A loop tyrosine offers both an aromatic ring and a hydrogen-bonding hydroxyl at this site on phosphoribosyl-AMP cyclohydrolase, the target of a 91-residue minibinder. All structures and effects described here are computed predictions, plausible but untested by experiment.

Target sequence: MIDWKKMNGLLPVVVQDADNKEVLMQAYVNEEALKLTKETGYAHYYSRSRKKIWQKGESSGNIQLIREIYLDCDGDCLLYLVEQKGPACHTGRRSCFYRKLHI

Starting binder: SRRLYLRRLAHVIRYVIRQYRKNRVPKATYPMVEHLMKRPAASGRVRRLLRRAARLLKRMIRAKRVDPRTVRRAVRILRRAYRVTARAAAQ

Predicted starting complex, target first:
Amino acid sequence: MIDWKKMNGLLPVVVQDADNKEVLMQAYVNEEALKLTKETGYAHYYSRSRKKIWQKGESSGNIQLIREIYLDCDGDCLLYLVEQKGPACHTGRRSCFYRKLHI
Amino acid sequence: SRRLYLRRLAHVIRYVIRQYRKNRVPKATYPMVEHLMKRPAASGRVRRLLRRAARLLKRMIRAKRVDPRTVRRAVRILRRAYRVTARAAAQ
């Protein structure tokens, strides 16, 4: 059960390639964005800066088809397993996690 | 399921109209239609209709210019695909 009140209406979502399990990106959803994702099978997210729901790839064509959705053990984070069409990152890279920090 | 297929068809139609209203090229149409054509639920007639709509919109996407006639024609074809699918589901 998702406790939207606890999360101030937003949940973080980790997005992972359903086939090779690569972590592609992280984003946020509100309750409506999650509902649209379930109803359509295409990933929708909430942009905190634009205060709007958007379908991933609506402008670029690089959409995400939902395969599975998991809720974490504390009910405060989602995992989307997706079929990613084209690059997930606006830079043209498959994954947004391409900048390695030195340890 | 056939119900999810119909929802996805309706979603594509709404998406195309929404992009048109914003004077935007509906780039996501092609991968969404490609996915729908690959589903076992798609009849040969539905696949042909989807392919035709995708080709019309692809020309517009390549030109990077919204053409109202092309959008109207593509939406009409997509709505026909919806109706054909809905009739088959009712049987």
């Amino acid at each position: 059960m998702i406790d939207w009140k606890k999360m101030n209406g937003l949940l973080p979502v980790v997005v992972q390639d359903a086939d090779n399990k690569e972590v592609l990106m992280q984003a946020y959803v509100n309750e409506e964005a999650l509902k649209l994702t379930k109803e359509t099978g295409y990933a929708h997210y909430y942009s905190r800066s634009r205060k709007k729901i958007w379908q991933k790839g609506e402008s670029s064509g690089n959409i995400q088809l939902i395969r599975e959705i998991y809720l974490d053990c504390d009910g405060d984070c989602l995992l989307y397993l997706v079929e990613q069409k084209g690059p997930a990152c606006h830079t043209g890279r498959r994954s947004c996690f391409y900048r390695k920090l030195h340890i | 399921s056939r119900r999810l297929y119909l929802r996805r068809l309706a979603h594509v139609i709404r998406y195309v109209i929404r992009q048109y209203r914003k004077n935007r090229v509906p780039k996501a149409t092609y991968p969404m239609v490609e996915h729908l054509m690959k589903r076992p639920a798609a009849s040969g007639r539905v696949r042909r209709l989807l392919r035709r709509a995708a080709r019309l919109l692809k020309r517009m996407i390549r030109a990077k210019r919204v053409d109202p006639r092309t959008v109207r024609r593509a939406v009409r074809i997509l709505r026909r695909a919806y109706r054909v699918t809905a009739r088959a589901a009712a049987q």

That tyrosine, the target's Y42, initially meets R8 and H11 on the binder's first helix and M32 on its second. Each round makes substitutions in the current lead, the best binder so far.

## Round 1: Position 31

P to W at position 31 replaces a second-helix proline resting against target I63. This is expected to hurt badly. No reliable binding pose emerges, perhaps because this arrangement cannot accommodate the bulky indole.

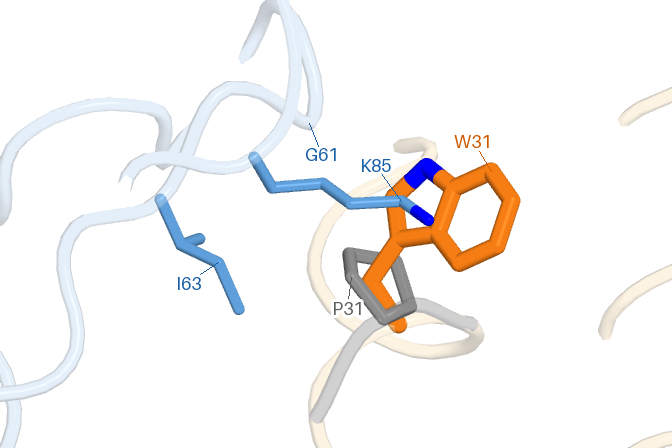
P to W at position 31, old side chain gray and new orange, with target G61, I63 and K85 in blue. Dashes in these pictures mark polar contacts in a single prediction; the text goes by what most predictions agree on, which may be fewer bonds.

## Round 2: Positions 8, 28 and 35

R to E at position 8 joins A to I at 28 and H to R at 35. R8 hydrogen-bonds to the target's T40 backbone and touches its Y42, A28 grazes the loop around target E58, and H35 meets target L65. Together they are expected to hurt severely. The binder cannot be placed confidently, and no single cause can be isolated.

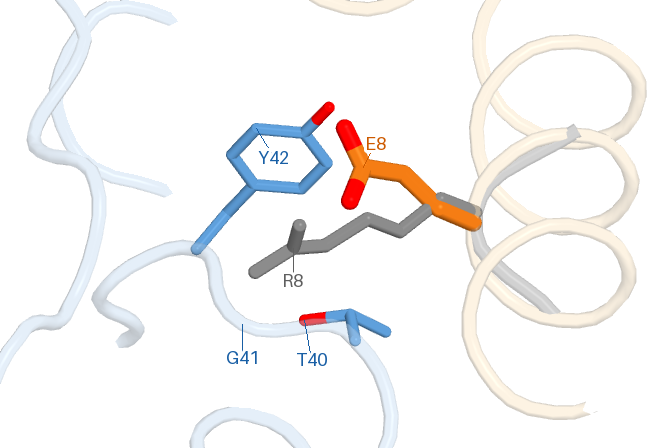
R to E at position 8, overlaid on the earlier pose, with target T40, G41 and Y42.

## Round 3: Position 27

K to S at position 27 shortens a side chain lying against target S60. Little difference is expected, so the current lead stays. Serine hydrogen-bonds to the target's S59 backbone, possibly offsetting the lost packing.

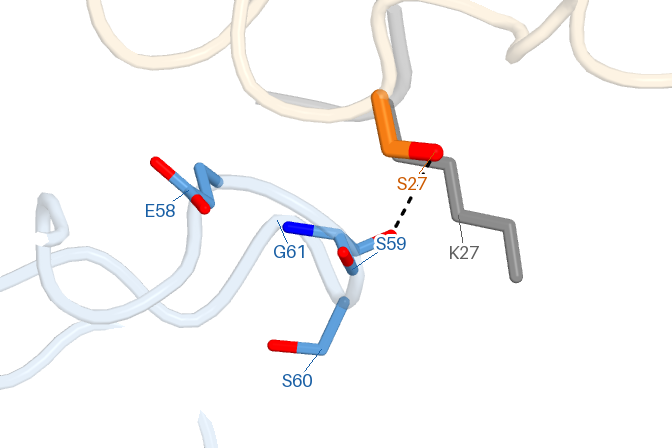
K to S at position 27, beside target S59 and S60.

## Round 4: Positions 11 and 32

H to Y at position 11 accompanies M to I at 32. Both original residues touch target Y42; H11 also contacts the target's T40 and hydrogen-bonds to its Q55. The pair is expected to hurt. Yet those contacts persist, Y11 reaches target H44, and binder Q19 hydrogen-bonds to target E58, leaving the decline unexplained.

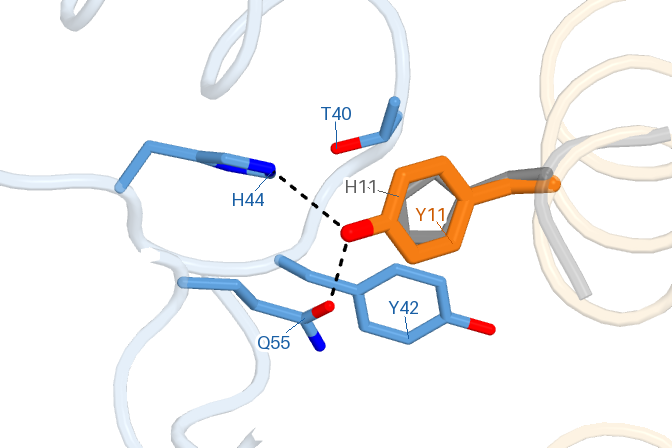
H to Y at position 11, with target T40, Y42, H44 and Q55.

## Round 5: Position 32

M to I at position 32, against target Y42, now comes alone. It is expected to hurt by itself. The contact survives, but beta-branched isoleucine may fit the ring or helix less comfortably than flexible methionine.

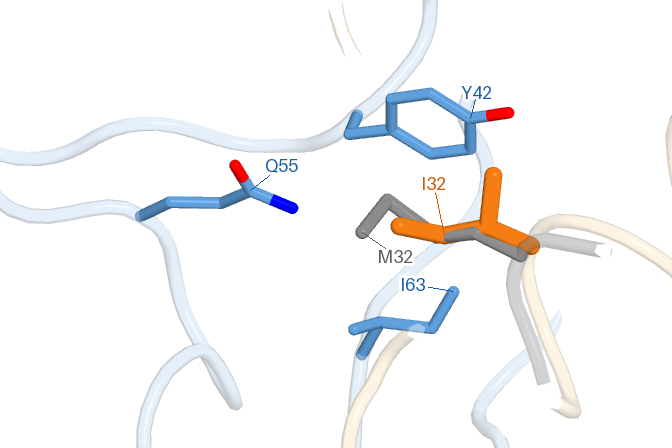
M to I at position 32, near target Y42, Q55 and I63.

## Round 6: Position 28

A to F at position 28 enlarges a second-helix residue that skims target G57, E58, G61 and I63. The change is expected to hurt greatly. No convincing pose remains, suggesting too little room for a ring.

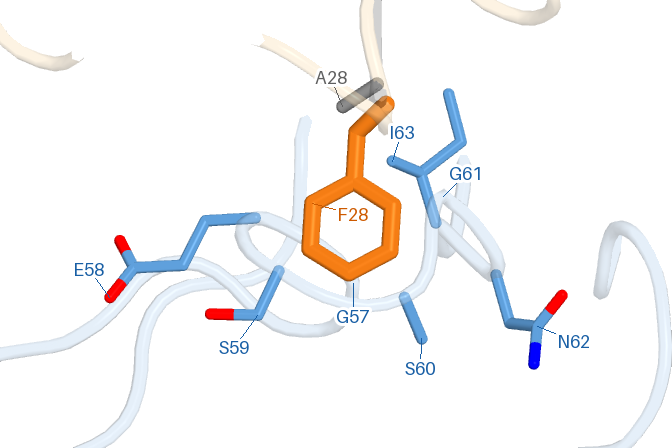
A to F at position 28, overlaid on the earlier pose, with target G57 through I63.

## Round 7: Positions 19 and 35

Q to K at position 19 comes with H to D at 35. Q19 brushes target E58, while H35 leans on target L65. Expected to help, the pair enters the current lead.

K19 and binder R24 form salt bridges with target E58, which also gains contacts with binder P26 and K27 but loses its hydrogen bond to binder Y15. D35 keeps the packing but nears the target's like-charged E83. Charge pairing plausibly drives the gain, though neither substitution is tested alone.

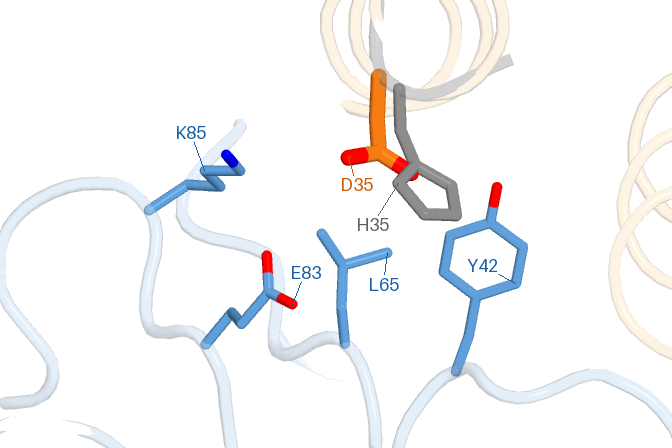
H to D at position 35, with target Y42, L65, E83 and K85.

## Round 8: Position 31

P to W at position 31 returns, the proline now touching target G61 and I63. It is expected to hurt. Tryptophan trades target I63 for K85, perhaps sacrificing useful hydrophobic packing.

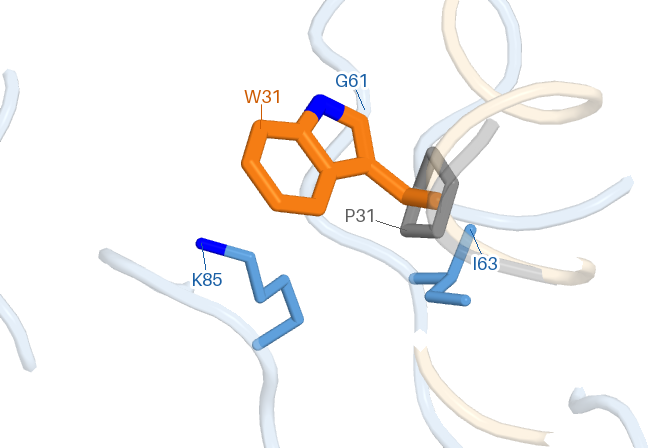
P to W at position 31, near target G61, I63 and K85.

## Round 9: Positions 26 and 27

P to K at position 26 and K to T at 27 alter the second helix's start. P26 touches target E58; K27 shares a backbone hydrogen bond with it and contacts target S59 and S60. These substitutions are expected to hurt substantially. T27 adds a hydrogen bond to the target's S59 backbone, but binder R24 loses its salt bridge. Removing proline may loosen this turn.

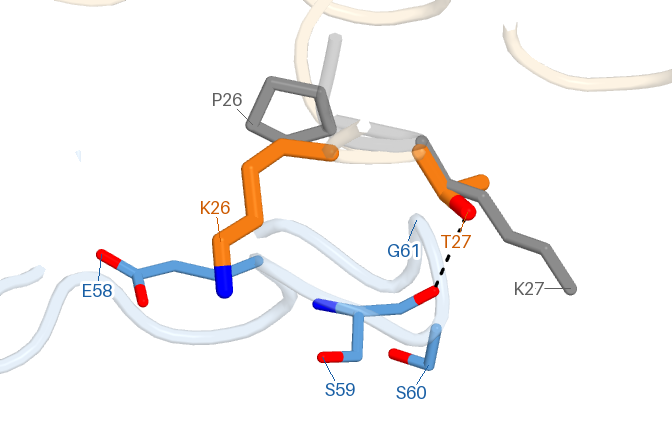
P to K at position 26 and K to T at 27, with target E58 through G61.

## Round 10: Positions 31, 32 and 37

This round combines P to W at position 31, M to Q at 32 and M to A at 37. P31 contacts target G61 and I63, M32 contacts target Y42, and M37 has no stable partner. The trio is expected to hurt considerably. Target I63 now meets Q32 instead of W31, and binder R24's salt bridge disappears. Poorer hydrophobic packing may contribute, but the effects cannot be separated.

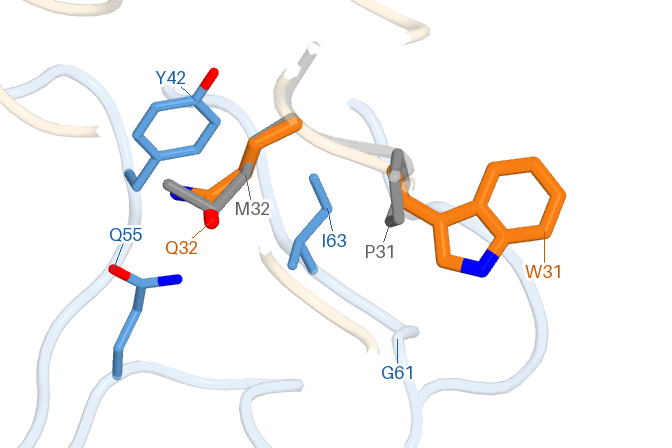
P to W at position 31 and M to Q at 32, with target Y42, G61 and I63.

## Round 11: Position 8

R to A at position 8 removes an arginine touching target Y42 and hydrogen-bonding to the target's G41 and I66 backbones. This is expected to help and is carried forward.

Alanine sits against target T40. Binder R7 and R18 gain salt bridges to target E39 and E58 respectively, and binder Y15 regains its hydrogen bond, while binder R24, P26 and K27 lose interactions with target E58. A smaller side chain may let the first helix settle better.

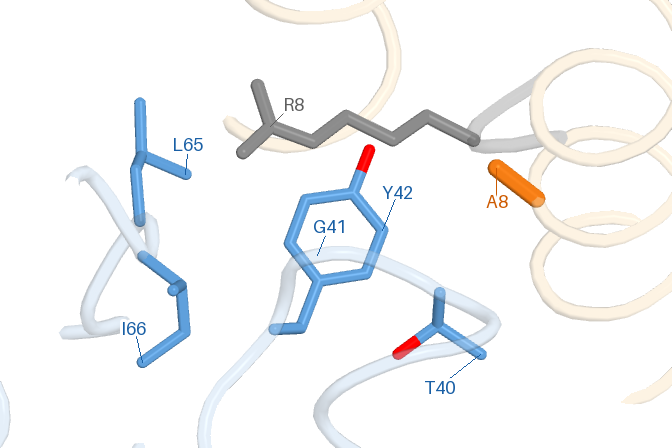
R to A at position 8, with target T40, G41, Y42 and I66.

## Round 12: Positions 11, 20 and 31

H to R at position 11 joins Y to F at 20 and P to W at 31. H11 contacts target T40, Y42 and Q55, Y20 has no lasting contact, and P31 touches target I63. The combination is expected to help and becomes the current lead.

The pose shifts. Neither R11 nor F20 steadily engages the target, while W31 spans target I63 and K85. Binder R7 and A8 lose their contacts as V12 and Y15 move onto target Y42. The new arrangement may suit tryptophan, but credit belongs to the set.

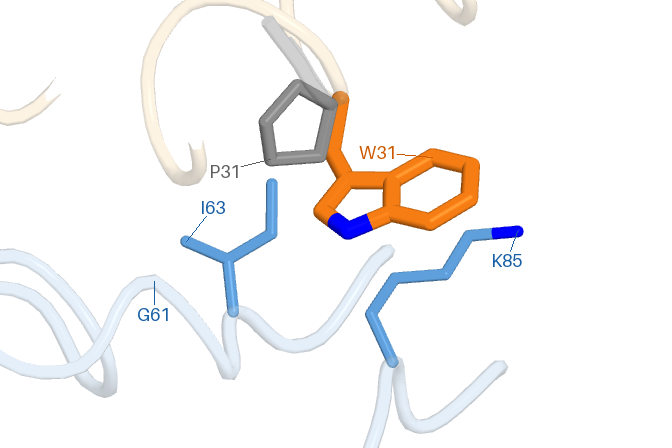
P to W at position 31, beside target G61, I63 and K85.

## Round 13: Positions 15 and 23

Y to S at position 15 accompanies N to H at 23. Y15 nestles among target T40, Y42, H44 and Q55, hydrogen-bonding to the latter two; N23 grazes target E58. The two are expected to hurt sharply. Neither new residue holds a contact, and binder K19's salt bridge breaks. Serine is probably too short to replace the ring.

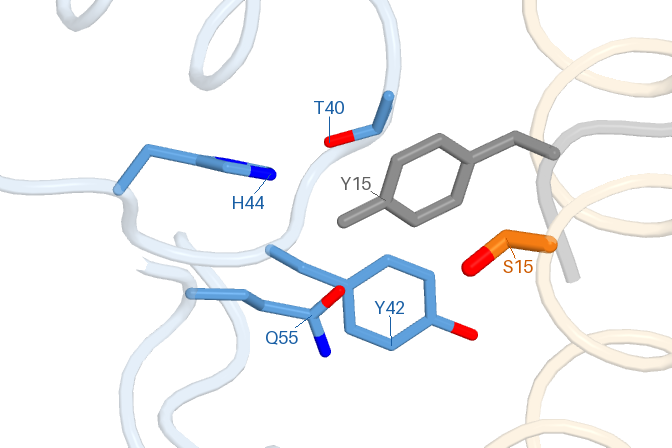
Y to S at position 15, with target T40, Y42, H44 and Q55.

## Round 14: Positions 19, 27 and 36

The substitutions are K to G at position 19, K to R at 27 and L to F at 36. K19 engages target Q55 and E58, K27 engages target G61 and N62, and L36 brushes target Y42. The set is expected to hurt heavily. No dependable pose is found. Glycine removes a charge and may weaken the helix, though its share is unknown.

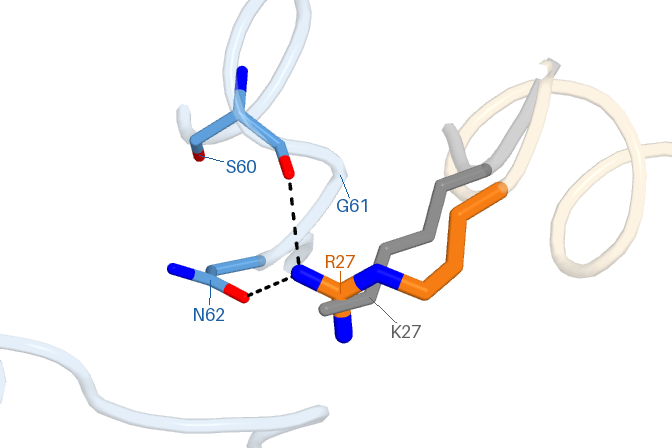
K to R at position 27, near target S60, G61 and N62.

## Round 15: Position 35

D to F at position 35 replaces an aspartate that contacts target Y42 and L65 and hydrogen-bonds to the former. It is expected to hurt a great deal. Packing persists, but target Y42 loses hydrogen bonds to both this position and binder R39, and binder Y15 no longer packs against target Q55. This pose apparently needs a polar partner here.

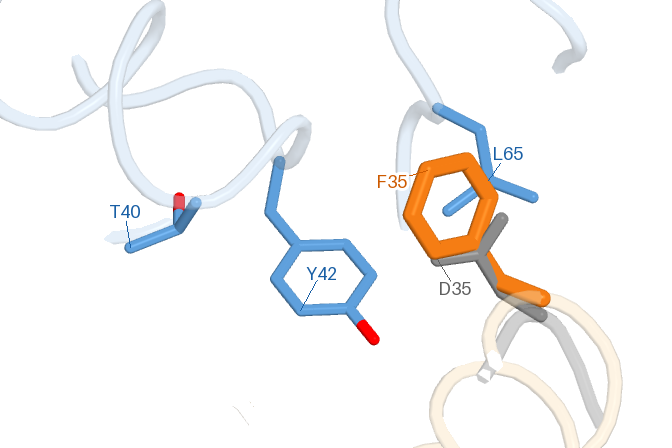
D to F at position 35, with target T40, Y42 and L65.

## Round 16: Positions 15 and 32

Y to F at position 15 removes the hydroxyl from the residue hydrogen-bonded to target H44 and Q55, while M to E at 32 adds charge where methionine meets target Y42. Jointly they are expected to hurt badly. The pose becomes uncertain; lost hydrogen bonds, a buried charge or both could be responsible.

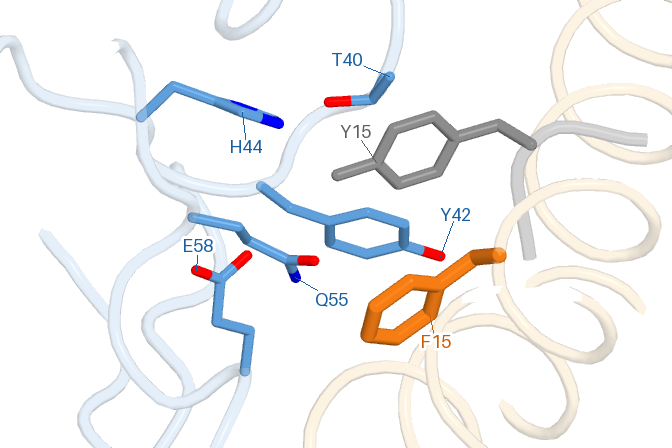
Y to F at position 15, overlaid on the earlier pose, with target Y42, H44 and Q55.

## The resulting design

The best design comes from round 12 and retains the substitutions from rounds 7 and 11. Together, these changes are expected to help greatly relative to the start.

Final binder: SRRLYLRALARVIRYVIRKFRKNRVPKATYWMVEDLMKRPAASGRVRRLLRRAARLLKRMIRAKRVDPRTVRRAVRILRRAYRVTARAAAQ

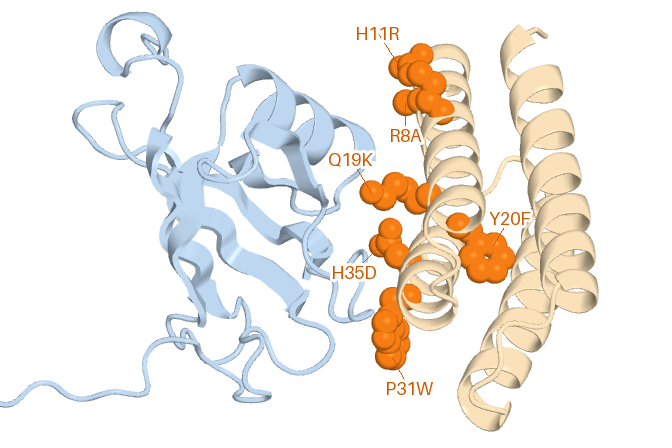
The final complex, with the target pale blue, the binder pale orange and substituted side chains as orange spheres.

The predictions favor surrounding target Y42 with nonpolar groups from binder V12 and M32 and hydrogen bonds from binder D35 and R39. They favor tyrosine at binder position 15 to reach target H44 and Q55, and a positive charge at 19 facing target E58. In the final pose, binder K27 hydrogen-bonds to target N62, and binder W31 covers target I63 and K85, although tryptophan is favored only alongside its accompanying substitutions.

They also favor keeping binder positions 8 and 28 small, and avoiding isoleucine at 32, phenylalanine at 35, and combinations that remove the binder's Y15, K19 or P26.